The target is the NIF system FeS cluster assembly NifU N-terminal domain-containing protein from Acidobacteriota.

Target sequence: MYSPQLLDHFQNPRNAGEVLNPDASVQIENPACGDILKLSIRISDDRIAEIRFLAKGCVPAMACASLLTELLLGRTVEDAHKLRREELVLKIGGLPEASVHASHLALDAWIALQKEFKT

Starting antibody Fv, with heavy (HC) and light (LC) chains each numbered sequentially: VH: QVQLVQSGAEVKKPGSSVKVSCKASGGDFSRHSTHWVRQAPGQGLEWIGRIDPKRDTTNYNQKFKGRATITADKSTSTAYMELSSLRSEDTAVYYCARSDDWVADLFAYWGQGTLVTVSS VL: QIQLTQSPSSLSASVGDRVTITCSASSSVSNIYWYQQKPGKAPKAWIYYTNRLYSGVPSRFSGSGSGTDYTLTISSLQPEDFATYYCQQTSNHPWTFGGGTKVEIK

A model of the two together, with the target as the first chain:
Amino acid sequence: MYSPQLLDHFQNPRNAGEVLNPDASVQIENPACGDILKLSIRISDDRIAEIRFLAKGCVPAMACASLLTELLLGRTVEDAHKLRREELVLKIGGLPEASVHASHLALDAWIALQKEFKT
Amino acid sequence: QVQLVQSGAEVKKPGSSVKVSCKASGGDFSRHSTHWVRQAPGQGLEWIGRIDPKRDTTNYNQKFKGRATITADKSTSTAYMELSSLRSEDTAVYYCARSDDWVADLFAYWGQGTLVTVSS
Amino acid sequence: QIQLTQSPSSLSASVGDRVTITCSASSSVSNIYWYQQKPGKAPKAWIYYTNRLYSGVPSRFSGSGSGTDYTLTISSLQPEDFATYYCQQTSNHPWTFGGGTKVEIK
Repeated sequence: MYSPQLLDHFQNPRNAGEVLNPDASVQIENPACGDILKLSIRISDDRIAEIRFLAKGCVPAMACASLLTELLLGRTVEDAHKLRREELVLKIGGLPEASVHASHLALDAWIALQKEFKT
Repeated sequence: QVQLVQSGAEVKKPGSSVKVSCKASGGDFSRHSTHWVRQAPGQGLEWIGRIDPKRDTTNYNQKFKGRATITADKSTSTAYMELSSLRSEDTAVYYCARSDDWVADLFAYWGQGTLVTVSS
Repeated sequence: QIQLTQSPSSLSASVGDRVTITCSASSSVSNIYWYQQKPGKAPKAWIYYTNRLYSGVPSRFSGSGSGTDYTLTISSLQPEDFATYYCQQTSNHPWTFGGGTKVEIK
């Protein structure tokens, strides 16, 4: 059963779309189910000024991506680096065992994105 | 408690230059860009440009390219905007602004404004 | 550059009225920021990330929109809301402001 928080993020996604002039963007696929997550970001004064996602796939993948962007927006790059998957799972209201990979996809996309703007 | 205090009003002749200062206190000057925005009498707001004092990089509105120079002195926590080749349409209140501590790109702190009058 | 067109340029309304101000961008932007300015004073941060109220802003204010079309709404106009409201985009340099909407109390 999906949590109310998960359903809210699925039904009312935050930060959907693409950043117009990104500092970095990535696309990650979940090989098990074919879910796709695209992230794009703009940094201003060492803070995340914009971050947006496009997702294709299951409800948990889209919800986790939505929450990820909400948690990251406005954080310093340094503080955003410290975001842990456990925080994402807690704030989405928990994930059924079959859906845990959605949190990994979101974090993997964030980790990959960081490599693109930190280089 | 971030405060931005600007230099006083100036009266200038066409063709001359003006340099407005913006001294920051109560914050970390080097971690935030300083932006310059002007407002002609009875008109709206116009972004001139910005300086990132940590990286010593600038961005300018193309309208002012070649005439505006934005600099910063980290040792005094002061930003400067110099506008050359002044014309009567440059008569405006010039503001410095800084982003919020928590919200990127939001101008949470503004100087009191500096009136620059260009007349012959 | 991205032009922001505000409508109306001015309006008069009574205390208690619902007021809506529009901001249209010439091309898609990620977010719109709003500033309130009273005569003789610097602008104040009002709404950020399209729909979030800055600290101290009364809950009668709201923001909405996406893409090119954005709004600021005052659900029940109060006398202290007399001001000019400016929208702003920061998605592309140069950063640009709308022309402003002057709100007058009847």

All structures and binding effects described here are computed predictions, not experimental measurements.

## Candidate 1: HC H32S

Once HC H32S is made, the predicted interaction with the target is strengthened. Both histidine and serine only graze target Asp45 from this CDR-H1 position, and LC Ser30 loses a backbone hydrogen bond to target Arg52, so the contacts do not explain the gain. This candidate becomes the parent sequence, on which further substitutions are made.

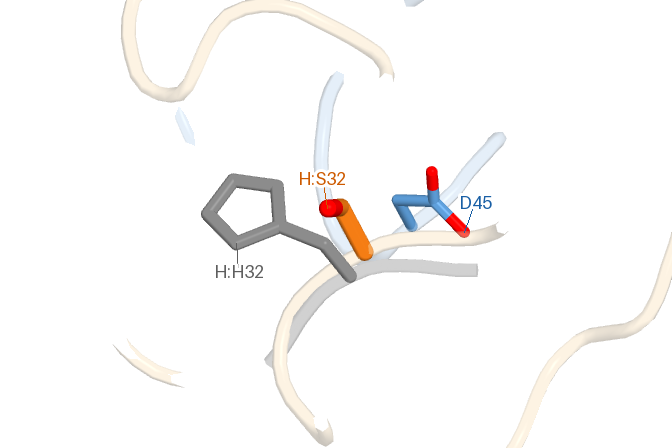
HC H32S beside target Asp45, with the old side chain gray, the new one orange and the target blue. Each close-up shows one of several predicted models, with close polar atoms joined by dashes; the text goes by what most predictions agree on, which may be fewer bonds.

## Candidate 2: HC S33N

Our model estimates that HC S33N greatly diminishes binding. In CDR-H1, Ser33 makes both backbone and side-chain hydrogen bonds to target Asp45. With asparagine, the complex cannot be placed reliably, suggesting that the longer amide is a poor stand-in for the hydroxyl. The parent sequence is retained.

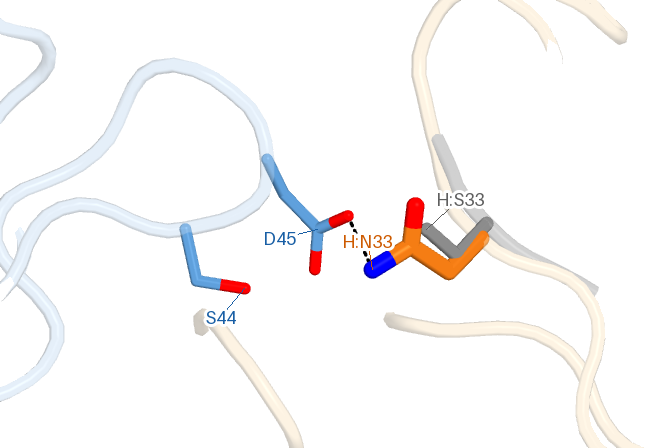
HC S33N with target Ser44 and Asp45.

## Candidate 3: HC S33R, LC Y49H, LC R52Y

The predicted effect of HC S33R with LC Y49H and R52Y is sharply reduced target engagement. In the parent sequence, HC Ser33 bonds to target Asp45, LC Tyr49 rests against target Leu73 and Gly74, and LC Arg52 is peripheral. No dependable binding mode emerges. Losing HC Ser33 may be sufficient, but the effects cannot be separated, and all three substitutions are dropped.

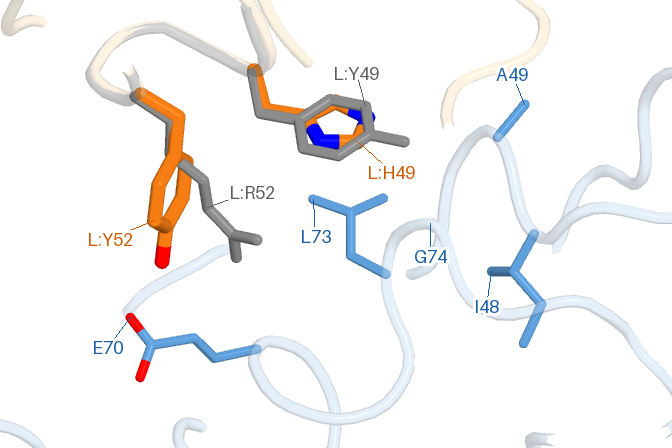
LC Y49H and R52Y overlaid on the parent pose, near target Glu70, Leu73 and Gly74.

## Candidate 4: HC S33Y, HC R55K, LC S28D

With HC S33Y, HC R55K and LC S28D, the antibody is expected to bind far less tightly. The substitutions affect the hydrogen bonds to target Asp45, a salt bridge to target Asp46 and a marginal contact with target Arg52, respectively. Lysine conserves the charge, making the bulky tyrosine a likelier cause, although the uncertain structure cannot confirm this. None is kept.

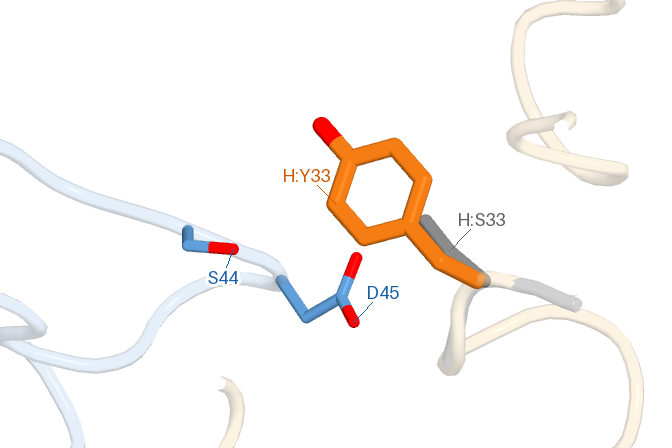
HC S33Y overlaid on the parent pose, near target Ser44 and Asp45.

## Candidate 5: LC Y49W

LC Y49W leaves the antibody a weaker predicted binder. Either ring lies against target Leu73 and Gly74 from CDR-L2, but other contacts rearrange. HC Arg50 gains a salt bridge to target Asp45 and HC Trp102 settles against target Gly74, while HC Asp105 loses its hydrogen bond to target Ser44 and LC Asn92 its packing against target Leu20. The cost may therefore be indirect. The parent sequence stands.

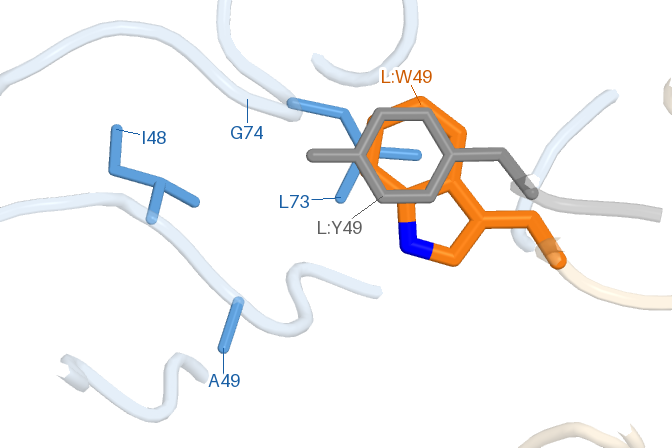
LC Y49W with target Leu73 and Gly74.

## Candidate 6: HC A104Q

Once HC A104Q is made, the modelled interaction is severely undermined. Ala104 in CDR-H3 sits against target Ala49, and the glutamine variant has no well-defined placement. A site that suits a methyl group probably lacks room for a long polar side chain, so alanine stays.

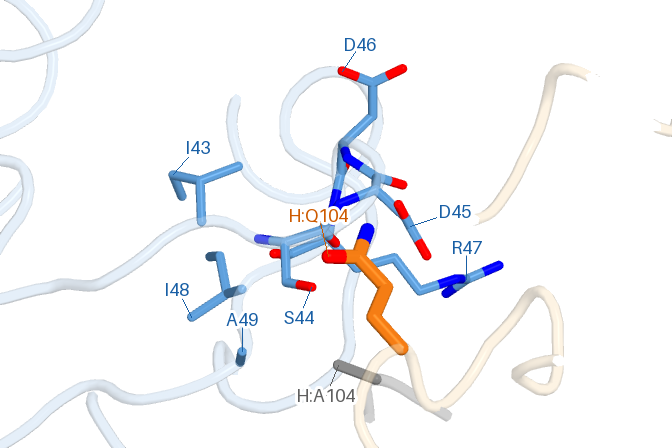
HC A104Q overlaid on the parent pose, along target Ile43 to Ala49.

## Candidate 7: HC S32H, HC W102S, LC Y49W

Our model estimates that HC S32H, HC W102S and LC Y49W together boost binding. The restored HC His32 and the new HC Ser102 make only glancing contacts, while LC Trp49 covers target Leu73 and Gly74. LC Ser30 regains its backbone hydrogen bond to target Arg52, and HC Ala104 moves from target Ala49 to Ser44. Less favorably, HC Asp105 loses its bond to target Ser44 and nears the like-charged target Glu50.

Because LC Y49W alone is unfavorable, context matters. Two tryptophans near target Gly74 may crowd each other, but no candidate isolates HC W102S. The combination becomes the parent sequence, reversing the substitution of candidate 1.

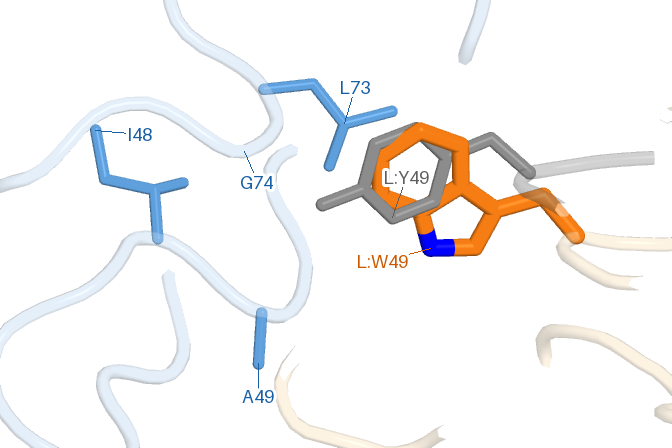
LC Y49W with target Ile48, Ala49, Leu73 and Gly74.

## Candidate 8: HC D100K, S102R, D105Y

For HC D100K, S102R and D105Y, predicted engagement falls far below that of the parent sequence, with no reliable bound structure. HC Asp100 originally makes a backbone hydrogen bond to target Arg47, and HC Asp105 a salt bridge to target Arg42. Removing both acids and adding two bases plausibly makes CDR-H3 repel these arginines. The set is discarded.

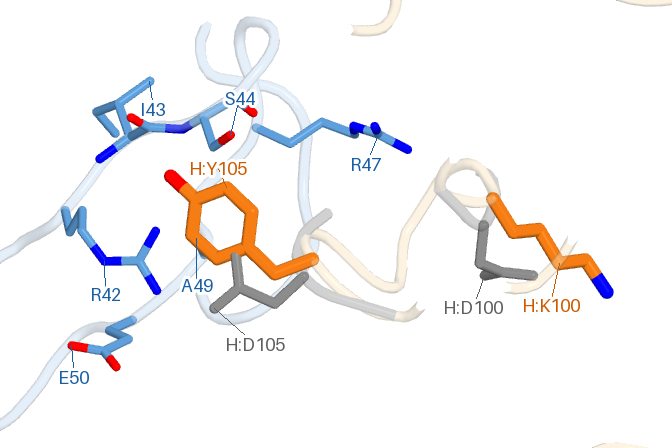
HC D105Y and D100K overlaid on the parent pose, near target Arg42, Arg47 and Glu50.

## Candidate 9: LC T90D

With LC T90D, the antibody is expected to bind much less tightly. Thr90 in CDR-L3 forms a backbone hydrogen bond to target Arg42, whereas aspartate yields no credible complex. Although an acid might seem to suit arginine, target Glu50 is also close and may repel it. Threonine is retained.

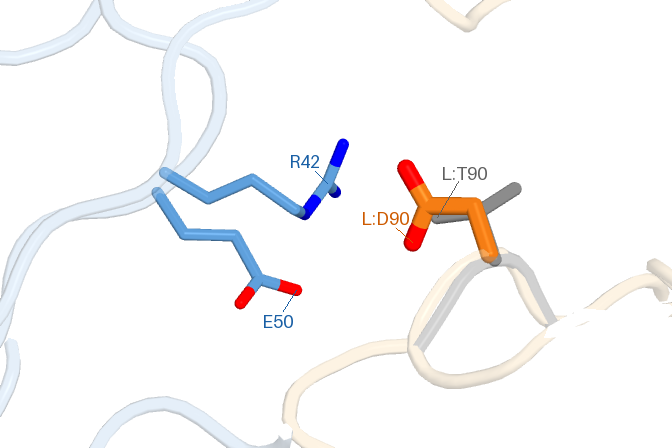
LC T90D overlaid on the parent pose, near target Arg42 and Glu50.

## Candidate 10: HC S33G

HC S33G leaves a far weaker binder in the prediction and is not adopted. Glycine preserves the backbone hydrogen bond to target Asp45 but loses the side-chain bond. This points to the serine hydroxyl as important, although added loop flexibility may also contribute.

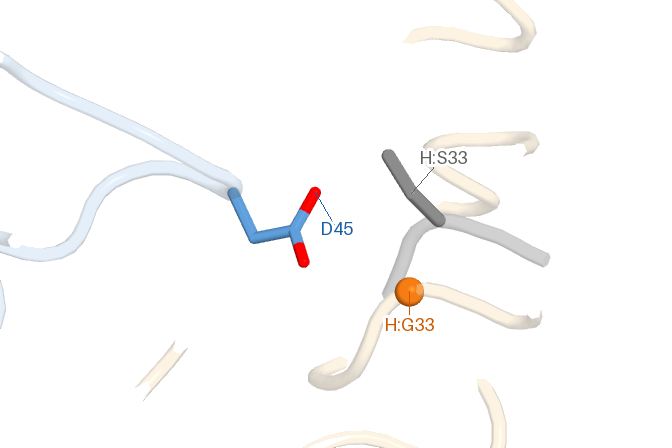
HC S33G with target Asp45.

## Candidate 11: HC S33N

Once HC S33N is made in the current parent sequence, the predicted interaction is weakened. Asparagine keeps the backbone bond to target Asp45, but its side chain bonds to target Ser44 and the antibody shifts. New contacts with target Asp46, including a salt bridge from HC Arg31, apparently do not compensate. Serine stays, as neither a smaller nor a larger residue has matched it.

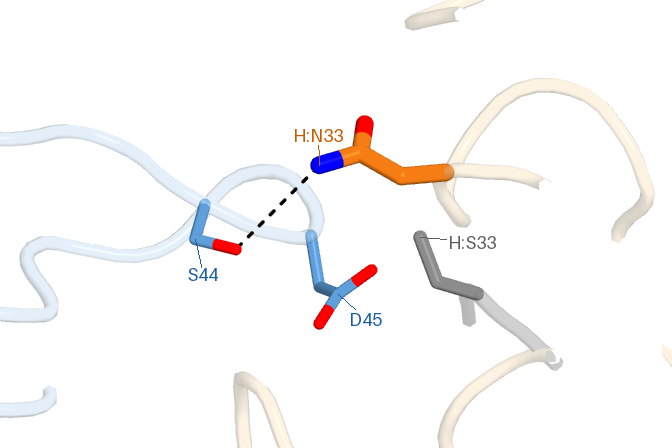
HC S33N beside target Ser44 and Asp45.

## Candidate 12: HC R31Y, S102R, A104G

Our model estimates that HC R31Y, S102R and A104G strongly diminish binding, leaving the bound orientation unresolved. HC Arg31 and Ser102 only skim the target, whereas HC Ala104 contacts target Ser44. Lost methyl packing or a new positive charge near target Arg47 could be responsible, but neither is tested alone. The parent sequence is unchanged.

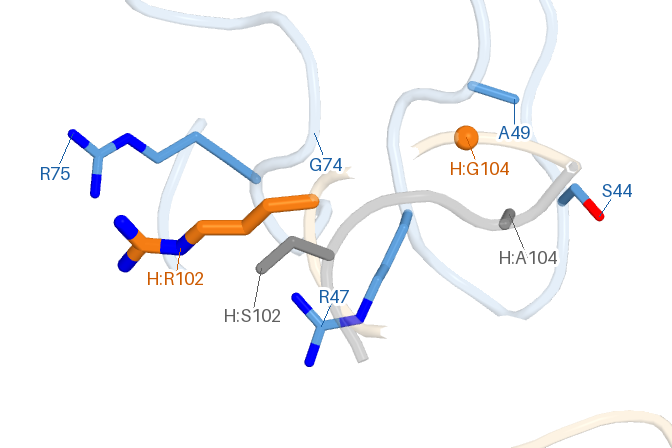
HC S102R and A104G with target Ser44, Arg47, Gly74 and Arg75.

## Candidate 13: LC N31L, W49Y, N92S

The computed effect of LC N31L, W49Y and N92S is reduced engagement. LC Leu31 scarcely reaches target Asn15 and Ala49, LC Tyr49 packs against target Leu73 but not Gly74, and LC Ser92 lacks asparagine's hydrogen bond to target Asn21. These losses may outweigh gains elsewhere, such as the restored bond from HC Asp105 to target Ser44. None of the substitutions carries forward.

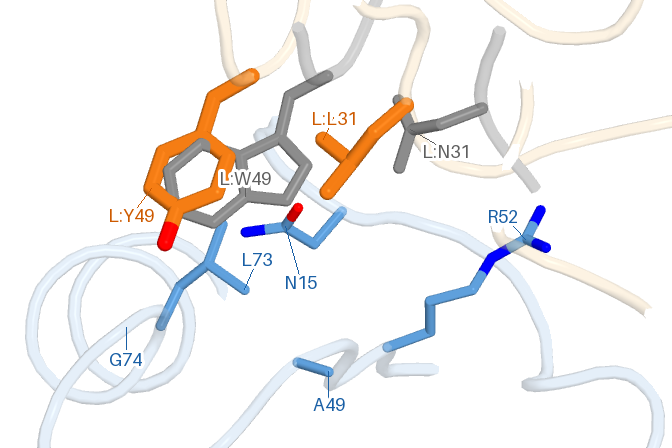
LC W49Y and N31L with target Asn15, Ala49, Leu73 and Gly74.

## Candidate 14: LC W49L

With LC W49L, the antibody is expected to bind less tightly. Tryptophan's packing against target Leu73 and Gly74 gives way to faint contacts with target Ala49 and Leu73. Hydrophobicity alone seems insufficient, perhaps because a flat ring better covers the exposed backbone at a glycine. Tryptophan is kept.

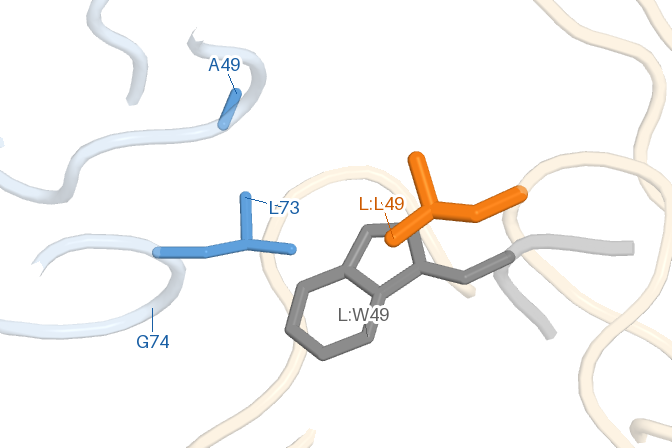
LC W49L with target Ala49, Leu73 and Gly74.

## Candidate 15: LC N31F

LC N31F leaves the antibody a much stronger predicted binder. Asparagine at this CDR-L1 position only brushes target Arg52, whereas phenylalanine packs against target Glu50 and Leu73. The ring probably extends the nonpolar contact made by LC Trp49, which leucine does not achieve in the different context of candidate 13. HC Ser99 also gains a hydrogen bond to target Asp45, and LC Ser30 trades its backbone bond to target Arg52 for packing. This candidate becomes the parent sequence.

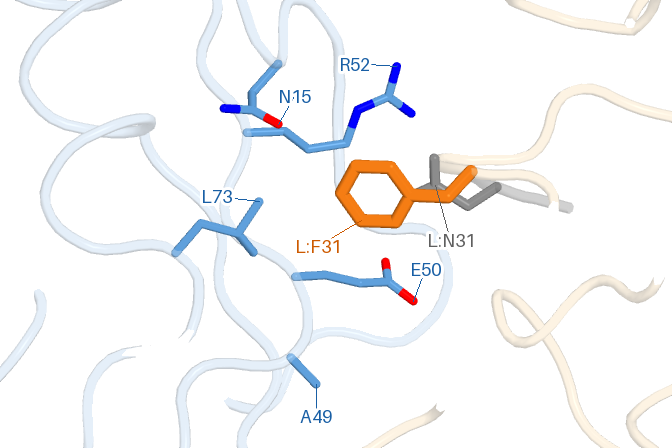
LC N31F with target Glu50, Arg52 and Leu73.

## Candidate 16: LC W95S

Once LC W95S is made, the modelled interaction is greatly weakened. Trp95 in CDR-L3 makes only slight contact with target Arg42, and serine makes no consistent contact. Elsewhere, HC Ser99 loses its bond to target Asp45, and HC Ala104 moves from target Ser44 to Ala49. The tryptophan may therefore brace CDR-H3 where the two chains meet, and it is retained.

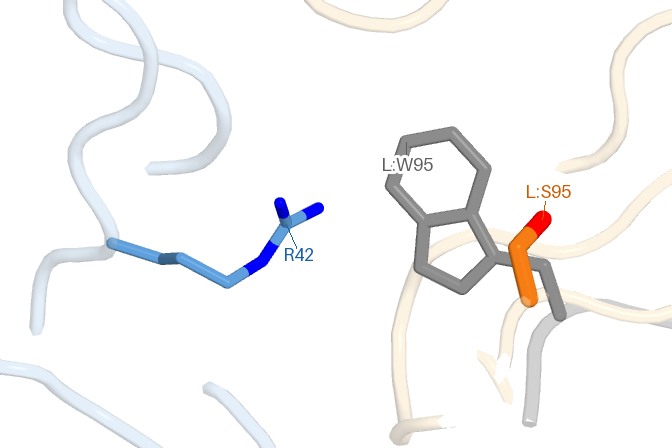
LC W95S with target Arg42.

## Final design and target preferences

Candidate 15 is the best design overall. It differs from the start by HC W102S, LC N31F and LC Y49W, and is predicted to bind far better, with a confidently modelled interface.

Final sequence: VH: QVQLVQSGAEVKKPGSSVKVSCKASGGDFSRHSTHWVRQAPGQGLEWIGRIDPKRDTTNYNQKFKGRATITADKSTSTAYMELSSLRSEDTAVYYCARSDDSVADLFAYWGQGTLVTVSS VL: QIQLTQSPSSLSASVGDRVTITCSASSSVSFIYWYQQKPGKAPKAWIYWTNRLYSGVPSRFSGSGSGTDYTLTISSLQPEDFATYYCQQTSNHPWTFGGGTKVEIK

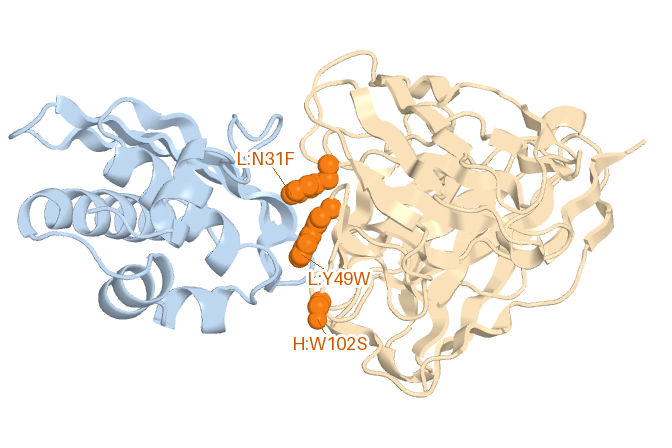
The final complex, with the target pale blue, the binder pale orange and side chains that differ from the start as orange spheres.

At the target's acidic Asp45 and Asp46, the predictions favor small hydroxyls and positive charges. HC Ser33, Ser99 and Arg50 engage the former, and HC Lys54 and Arg55 the latter. Target Arg42 and Arg47 appear to suit an acidic CDR-H3, with a salt bridge from HC Asp105, a backbone bond from HC Asp101 and a compact HC Ala104 nearby.

Around target Leu73, the predictions favor aromatic rings: LC Phe31, which gives the largest predicted gain, and LC Trp49, favored only alongside HC His32 and Ser102. Polar LC Ser30, Thr90 and Asn92 add hydrogen bonds to target Glu50, Arg42 and Asn21, respectively.

The predictions disfavor replacing HC Ser33, enlarging HC Ala104, placing an acid at LC position 90 or removing the ring at LC position 49. Combined substitutions also argue against making CDR-H3 more basic. LC Trp95 is best preserved despite its minimal contact with the target.